Substitutions in a helical minibinder against a VanZ-like protein

A largely helical site that mixes aliphatic and aromatic side chains with polar and charged groups poses a double problem: a binder must cover the greasy surface without stranding the groups that would otherwise bond to water. The target here was a VanZ-like domain-containing protein from Sphingomonadaceae. All structures and binding effects were computed, not measured.

Target sequence: MAPIIPYHLDIPREYHRLILWISDKTGLADNLLHIHSGLAIFVLTRLITRRPYSSFIPFLCVILAETCNEILDYLAYGWRPTDTYFDIANTLFWPLMISLAERVKPVSKRNNI

Starting 84-residue binder: SELAELLAAQLKELIEDAKEIRKLIKKIAKSGGKDNKEDEEKLKKLKRKYKIQQFFTVITLVLVVVTYIDDNDTKKEKKKKKNN

Predicted starting complex, target first:
Amino acid sequence: MAPIIPYHLDIPREYHRLILWISDKTGLADNLLHIHSGLAIFVLTRLITRRPYSSFIPFLCVILAETCNEILDYLAYGWRPTDTYFDIANTLFWPLMISLAERVKPVSKRNNI
Amino acid sequence: SELAELLAAQLKELIEDAKEIRKLIKKIAKSGGKDNKEDEEKLKKLKRKYKIQQFFTVITLVLVVVTYIDDNDTKKEKKKKKNN
């Protein structure tokens, strides 16, 4: 009897397989992961919501993500103030700087870009 | 929704792995660092797995939030056209 291929993916099982594969193959430093994840969320939120960076909506989503991440870190490791400080700095710095830069020099909708 | 189902599965796995991490940290602390190579290596691998799980779980959460925002914006635009 041929194996049954389901019409839908078993999303929890596929997620687990992906996590294990990534864990086996990557060695990214924690600092780099925080920087990239902050920027990835920043860009993703901008693209999906179509809210400009000057509105600070994408930055608020990065703050939400970092807050959730620190709660999850607390559950696993307990309170780690020094690590939390560096995680926050690495995750939030550039999204904040980009949002502020766009606020100071906004792209005008009246001007052609 | 499928995103909410995925988020629930991700959180369940994270909570289970967080418990295992705490258990390993306590076990290593009890031994005073002696003859812990296997437990230290297991802890290192589990911490890496947990970090990657956190990354994707947080992305899934953000996707739930931002698609909700985008769906509401779309509904408001359609309502505006119908009322005009």
């Amino acid at each position: 009897m041929a194996p049954i291929i389901p019409y839908h993916l078993d999303i929890p099982r596929e997620y687990h397989r992906l996590i294990l594969w990534i864990s086996d193959k990557t060695g990214l430093a924690d600092n780099l992961l925080h920087i990239h994840s902050g920027l990835a969320i920043f860009v993703l939120t901008r693209l999906i919501t179509r809210r400009p960076y000057s509105s600070f909506i994408p930055f608020l989503c990065v703050i939400l993500a970092e807050t959730c991440n620190e709660i999850l870190d607390y559950l696993a490791y307990g309170w780690r103030p020094t690590d939390t400080y560096f995680d926050i700095a690495n995750t939030l710095f550039w999204p904040l700087m980009i949002s502020l830069a766009e606020r100071v020099k906004p792209v005008s909708k009246r001007n052609n870009i | 929704s499928e995103l909410a189902e995925l988020l629930a599965a991700q959180l369940k796995e994270l909570i289970e792995d967080a418990k295992e991490i705490r258990k390993l940290i306590k076990k290593i602390a009890k031994s005073g660092g002696k003859d812990n190579k296997e437990d230290e290596e297991k802890l290192k691998k589990l911490k890496r797995k947990y970090k990657i799980q956190q990354f994707f779980t947080v992305i899934t959460l953000v996707l739930v939030v931002v698609t909700y925002i985008d769906d509401n914006d779309t509904k408001k635009e359609k309502k505006k056209k119908k009322n005009n």

The first mutant was E13R/I52L/F55Y. In binder helix 1, E13 hydrogen-bonded to target H16; in helix 2, I52 lay against target I22 and S23, and F55 against target S37. Predicted affinity was about the same as that of the starting design, which remained the running best. R13 found no lasting partner, L52 shifted to target I19, and Y55 added target L33, suggesting that these positions were fairly tolerant.

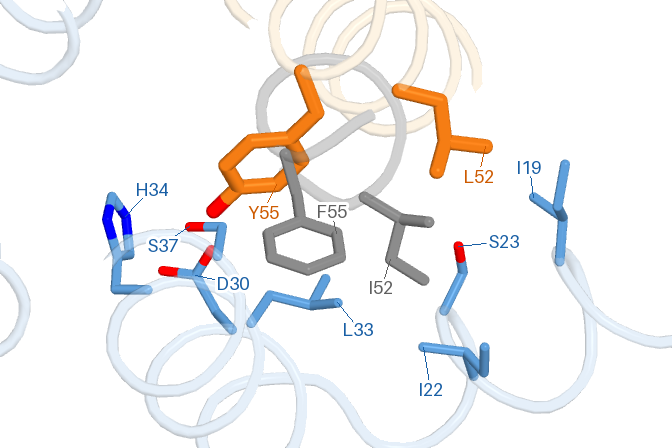
Binder F55Y and I52L near target I19, I22, L33 and S37, with old side chains gray, new ones orange and target residues blue. Dashes in these pictures mark polar contacts in a single prediction; the discussion ignores those that don't recur across predictions.

K47E reversed the charge of a helix 2 residue resting on target Y77. Swapped into the running best, it did not appreciably alter computed binding and was not kept. E47 still touched Y77 and also hydrogen-bonded to it, while binder I25 reached the same tyrosine. The new bond may merely have replaced one to water.

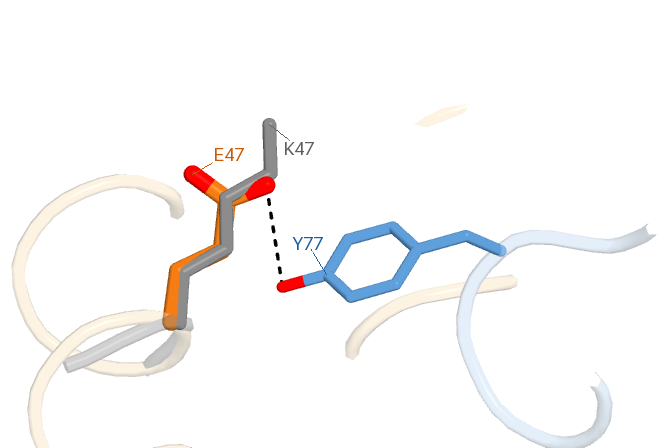
Binder K47E beside target Y77.

K51N/Q54W changed two polar residues of helix 2. K51 touched target L33 and hydrogen-bonded to H34; Q54 hydrogen-bonded to target N69 and D73 and leaned on L72. According to the prediction, the pair made the binder far worse at holding the target, and it was dropped. No reliable bound arrangement emerged. Tryptophan may have been too bulky for the polar site, although K51N could also have contributed.

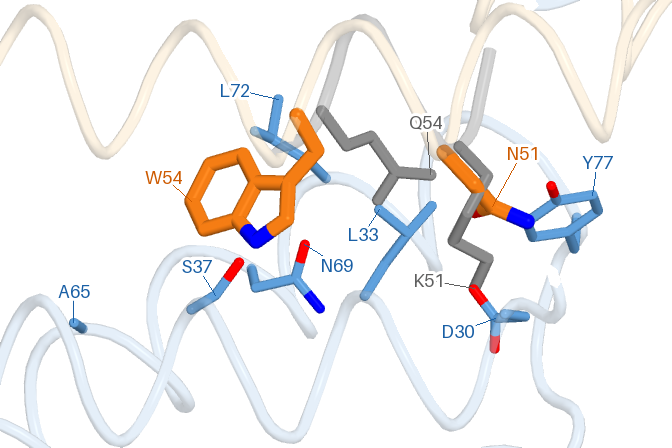
Binder Q54W and K51N with target D30, L33, N69 and L72.

In L14Q/E16K/V58L, helix 1 residue L14 had contacted target L72, E16 had no regular partner, and helix 2 residue V58 had met target A65 and N69. Modelled affinity was lower than that of the running best, so the mutant was set aside. Q14 kept its contact and L58 added target C68, but binder I69 left target T49. The larger leucine possibly displaced helix 2, though its effect was not isolated.

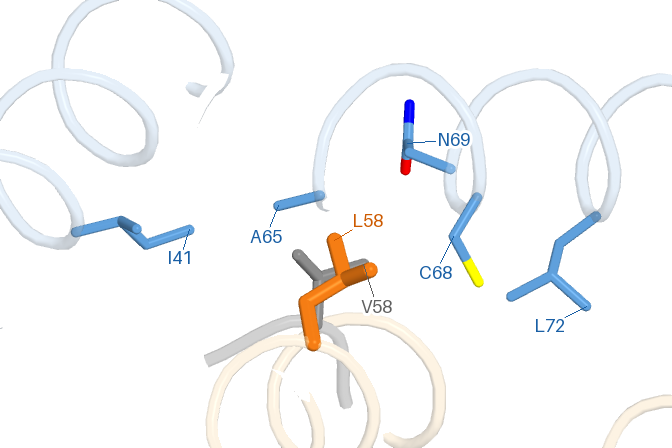
Binder V58L among target A65, C68 and N69.

R22V/I69A/D70S altered both helices. Binder R22 hydrogen-bonded to the backbone of target Y74 and L75, binder I69 touched target T49, and binder D70 formed a salt bridge with target R50. Introduced together, the substitutions severely impaired predicted binding and were discarded. The binder could not be placed with confidence. Valine cannot supply arginine's hydrogen bonds and alanine offers little packing surface, so either loss might have mattered.

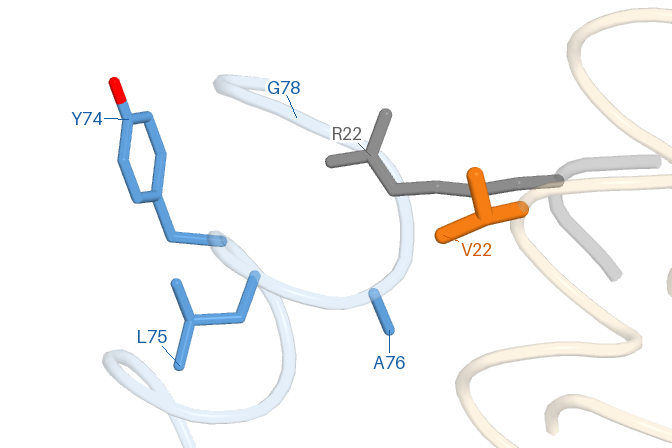
Binder R22V near target Y74, L75, A76 and G78.

K51A/L61R replaced the lysine contacting target L33 and H34 and a helix 2 leucine lying on target C68. The binder was computed to hold the target less well, and the running best stood. A51 only grazed target D30 and L33, R61 scarcely reached C68, and binder Q54 lost a hydrogen bond to target N69. Shortening the lysine or placing a charge against a nonpolar patch could each have loosened the interface.

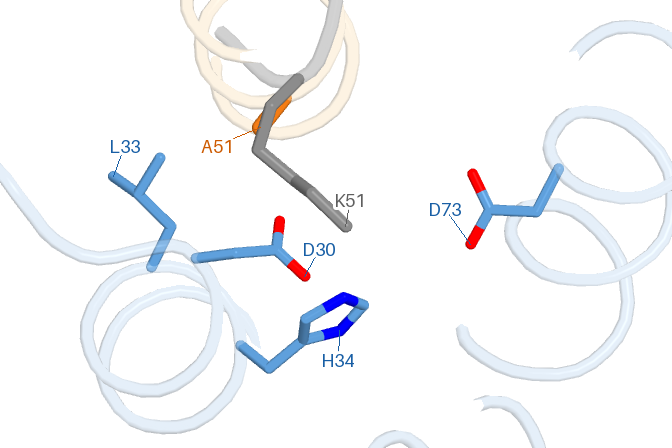
Binder K51A near target D30, L33 and H34.

L14Y/I52P changed the binder leucine on target L72 and the isoleucine on target I22 and S23. Expected affinity fell far below that of the running best, and neither substitution was retained. No trustworthy complex was obtained. Proline lacks the amide hydrogen that a helix needs and plausibly distorted helix 2, but crowding by tyrosine could not be excluded.

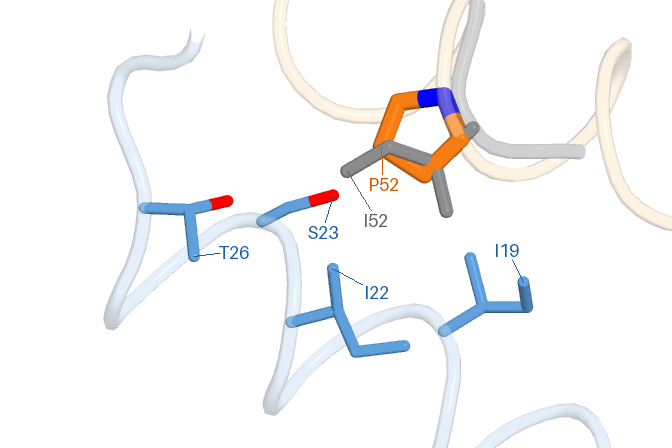
Binder I52P beside target I19, I22, S23 and T26.

V66A trimmed a helix 2 side chain that sat against target T45, I48 and T49. This single change boosted predicted binding, and the mutant became the running best. A66 touched only target I48, while binder V62 picked up target T45. The smaller residue may have let the helices settle together more comfortably; alanine also favors helical structure more than valine does.

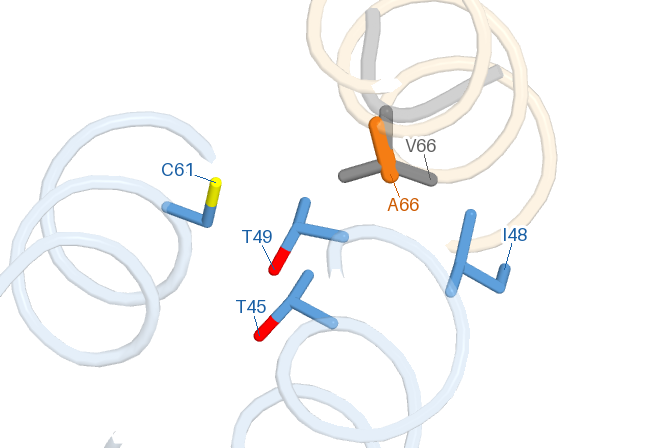
Binder V66A facing target T45, I48 and T49.

D17T/Q54K combined a helix 1 position lacking stable contacts with the glutamine bonded to target N69 and D73. By the prediction, it left the binder worse at holding the target, and it was not adopted. K54 hydrogen-bonded to N69 and formed a salt bridge with target D73, but packing on target L75, C68 and T45 was lost elsewhere. Those losses may have outweighed the new charge pair, and neither substitution could be singled out.

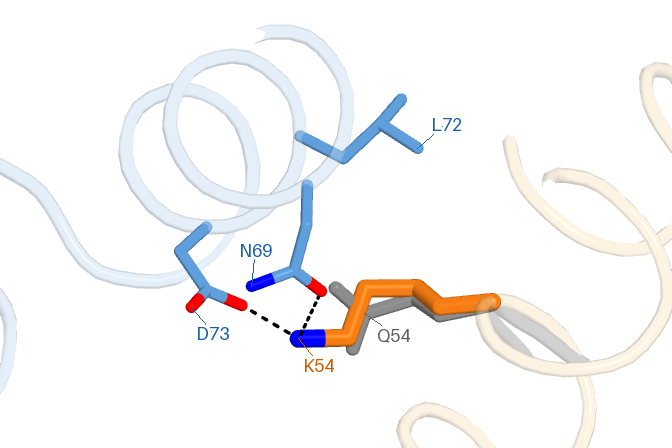
Binder Q54K with target N69, L72 and D73.

A18P/R22H lay in helix 1, where A18 nestled against target L75 and A76, and R22 bonded to the backbone of target Y74 and L75. Computed affinity was much lower, so the mutant was rejected. Its position on the target was uncertain. Proline may have disrupted the helix, and histidine was perhaps too short to reach arginine's partners.

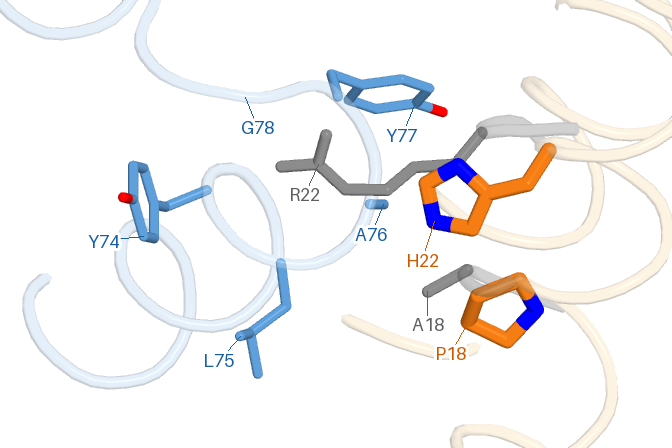
Binder R22H and A18P alongside target Y74, L75, A76 and Y77.

E13M/I21A/D73Q replaced the glutamate on target H16, a helix 1 isoleucine on target A76 and Y77, and the binder aspartate paired with target R51. In the running best, these changes greatly weakened modelled binding and were not kept. M13 lay on target Y15 and H16, A21 retained only Y77, and Q73 had no steady contact. Since position 13 had tolerated arginine, reduced packing at 21 or the lost salt bridge seemed likelier causes.

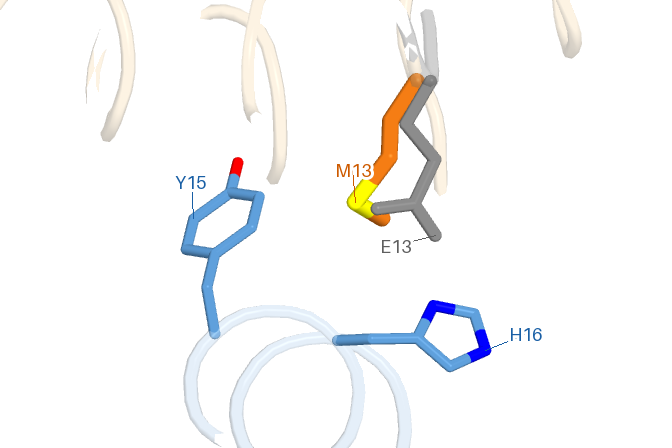
Binder E13M beside target Y15 and H16.

L14T/Y50F/D70R came next. Binder L14 touched target L72; Y50, in helix 2, contacted target L72, A76 and Y77 and hydrogen-bonded to the L72 backbone; binder D70 paired with target R50. The binder was predicted to hold the target better, and all three substitutions entered the running best. T14 and F50 kept their packing partners, while R70 lay against target I48. Phenylalanine may have suited the nonpolar patch, and arginine's long stem could cover isoleucine, but their separate contributions were unknown.

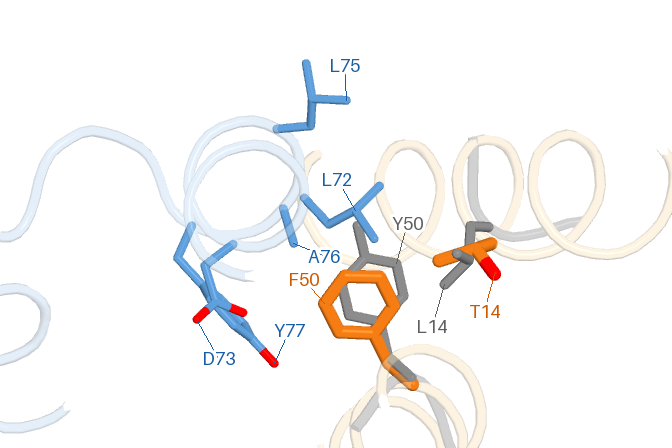
Binder Y50F and L14T near target L72, A76 and Y77.

F50Y/R70D restored two starting residues, replacing the ring on target L72, A76 and Y77 and the arginine on target I48. Predicted affinity was lower, so F50 and R70 stayed. The hydrogen bond to target L72 and the salt bridge to target R50 returned, but Y50 lacked the contact with Y77. Thus L14T alone apparently did not explain the preceding gain, and packing may have counted for more here than polar bonds.

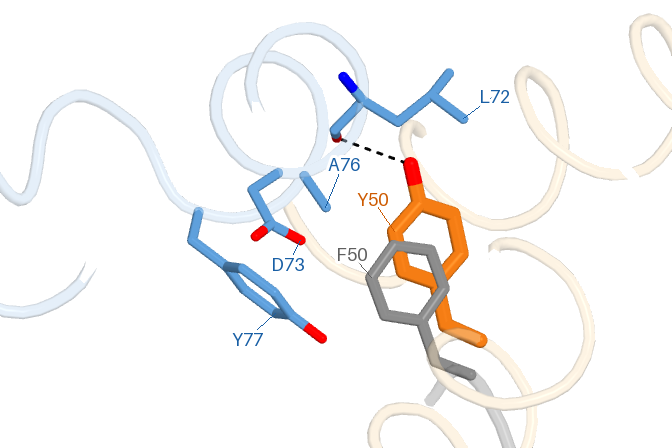
Binder F50Y near target L72, D73, A76 and Y77.

E13N shortened and neutralized the side chain bonded to target H16. Swapped into the running best, it left computed binding essentially unchanged and was not carried forward. N13 made no persistent contact, and binder L63 lost target L44. As with arginine at this position, the bond to H16 appeared dispensable.

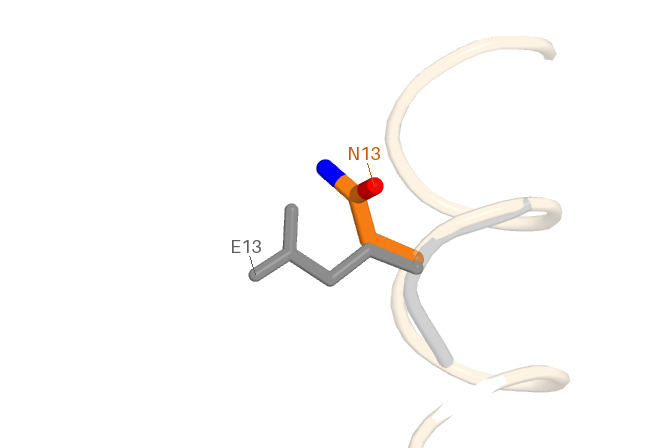
Binder E13N, with the old binder overlaid on the new pose and no target residue close enough to draw.

I69S put a small polar residue where helix 2 met target T49. According to the prediction, it weakened the binder's hold, and isoleucine was retained. S69 no longer engaged the target consistently, and no other contact changed, pointing to lost nonpolar packing as the likely cost.

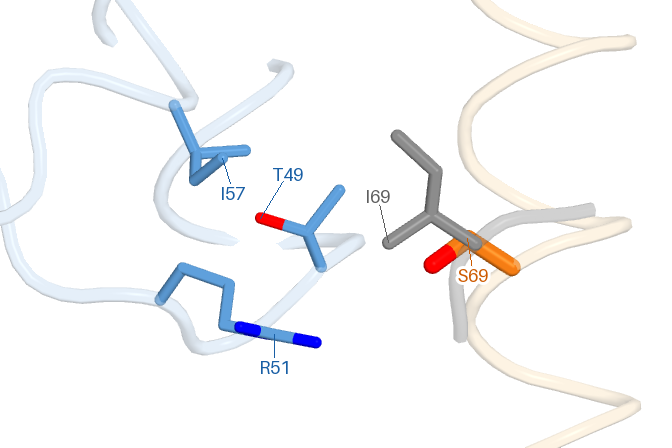
Binder I69S near target T49, R51 and I57.

R48A/Q54K replaced a helix 2 arginine bonded to the backbone of target S23 and T26, and the glutamine on target N69, L72 and D73. Modelled affinity was higher, and the mutant became the running best. A48 had no stable partner. K54 hydrogen-bonded to target N69, lay against L72 and formed a salt bridge with target D73, while binder I15 gained target L75. Because Q54K had fared worse alongside D17T in an earlier background, the gain could have reflected removal of R48, a better setting for the lysine, or both.

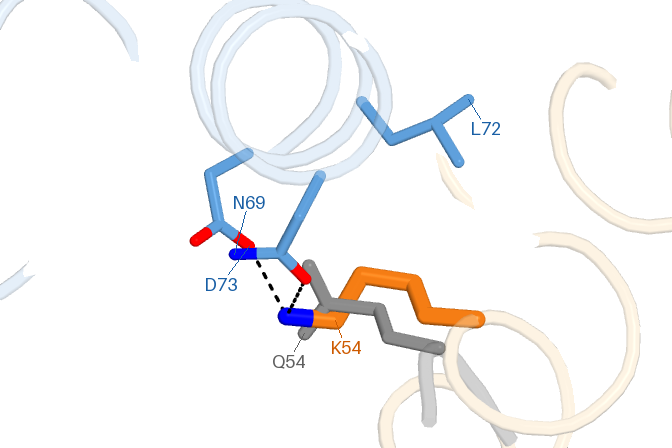
Binder Q54K facing target N69, L72 and D73.

This last mutant was the best design overall. It carried L14T/R48A/Y50F/Q54K/V66A/D70R, had a confidently modelled interface, and was predicted to bind far better than the starting binder.

Final sequence: SELAELLAAQLKETIEDAKEIRKLIKKIAKSGGKDNKEDEEKLKKLKAKFKIQKFFTVITLVLVVATYIRDNDTKKEKKKKKNN

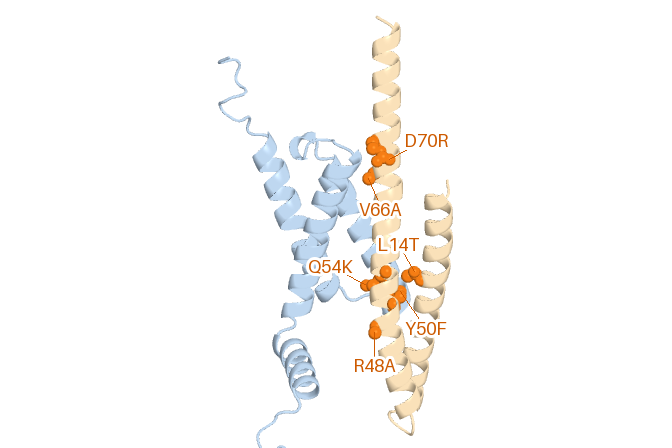
The final complex, with the target pale blue, the binder pale orange and side chains differing from the start as orange spheres.

Taken together, the predictions favored a binder that surrounded target L72 and L75 to Y77 with mostly nonpolar side chains: T14, I15, A18, I21, I25 and the ring of F50, with R22 donating hydrogen bonds to the adjacent target backbone. Position 54 suited a flexible hydrogen-bond donor facing target N69 and D73, although lysine accompanied a gain in only one of two settings. Along helix 2, the favored design had aliphatic V58, L61, V62 and V65, with R70 on target I48 and binder D73 paired with target R51. Single substitutions gave the clearest preferences: small alanine over valine at 66, hydrophobic isoleucine over serine at 69, and latitude at 13 and 47. On the weaker evidence of combined substitutions, the predictions disfavored proline in either helix, tryptophan at 54, arginine at 61, shorter side chains at 21 and 22, and loss of the acid at 73.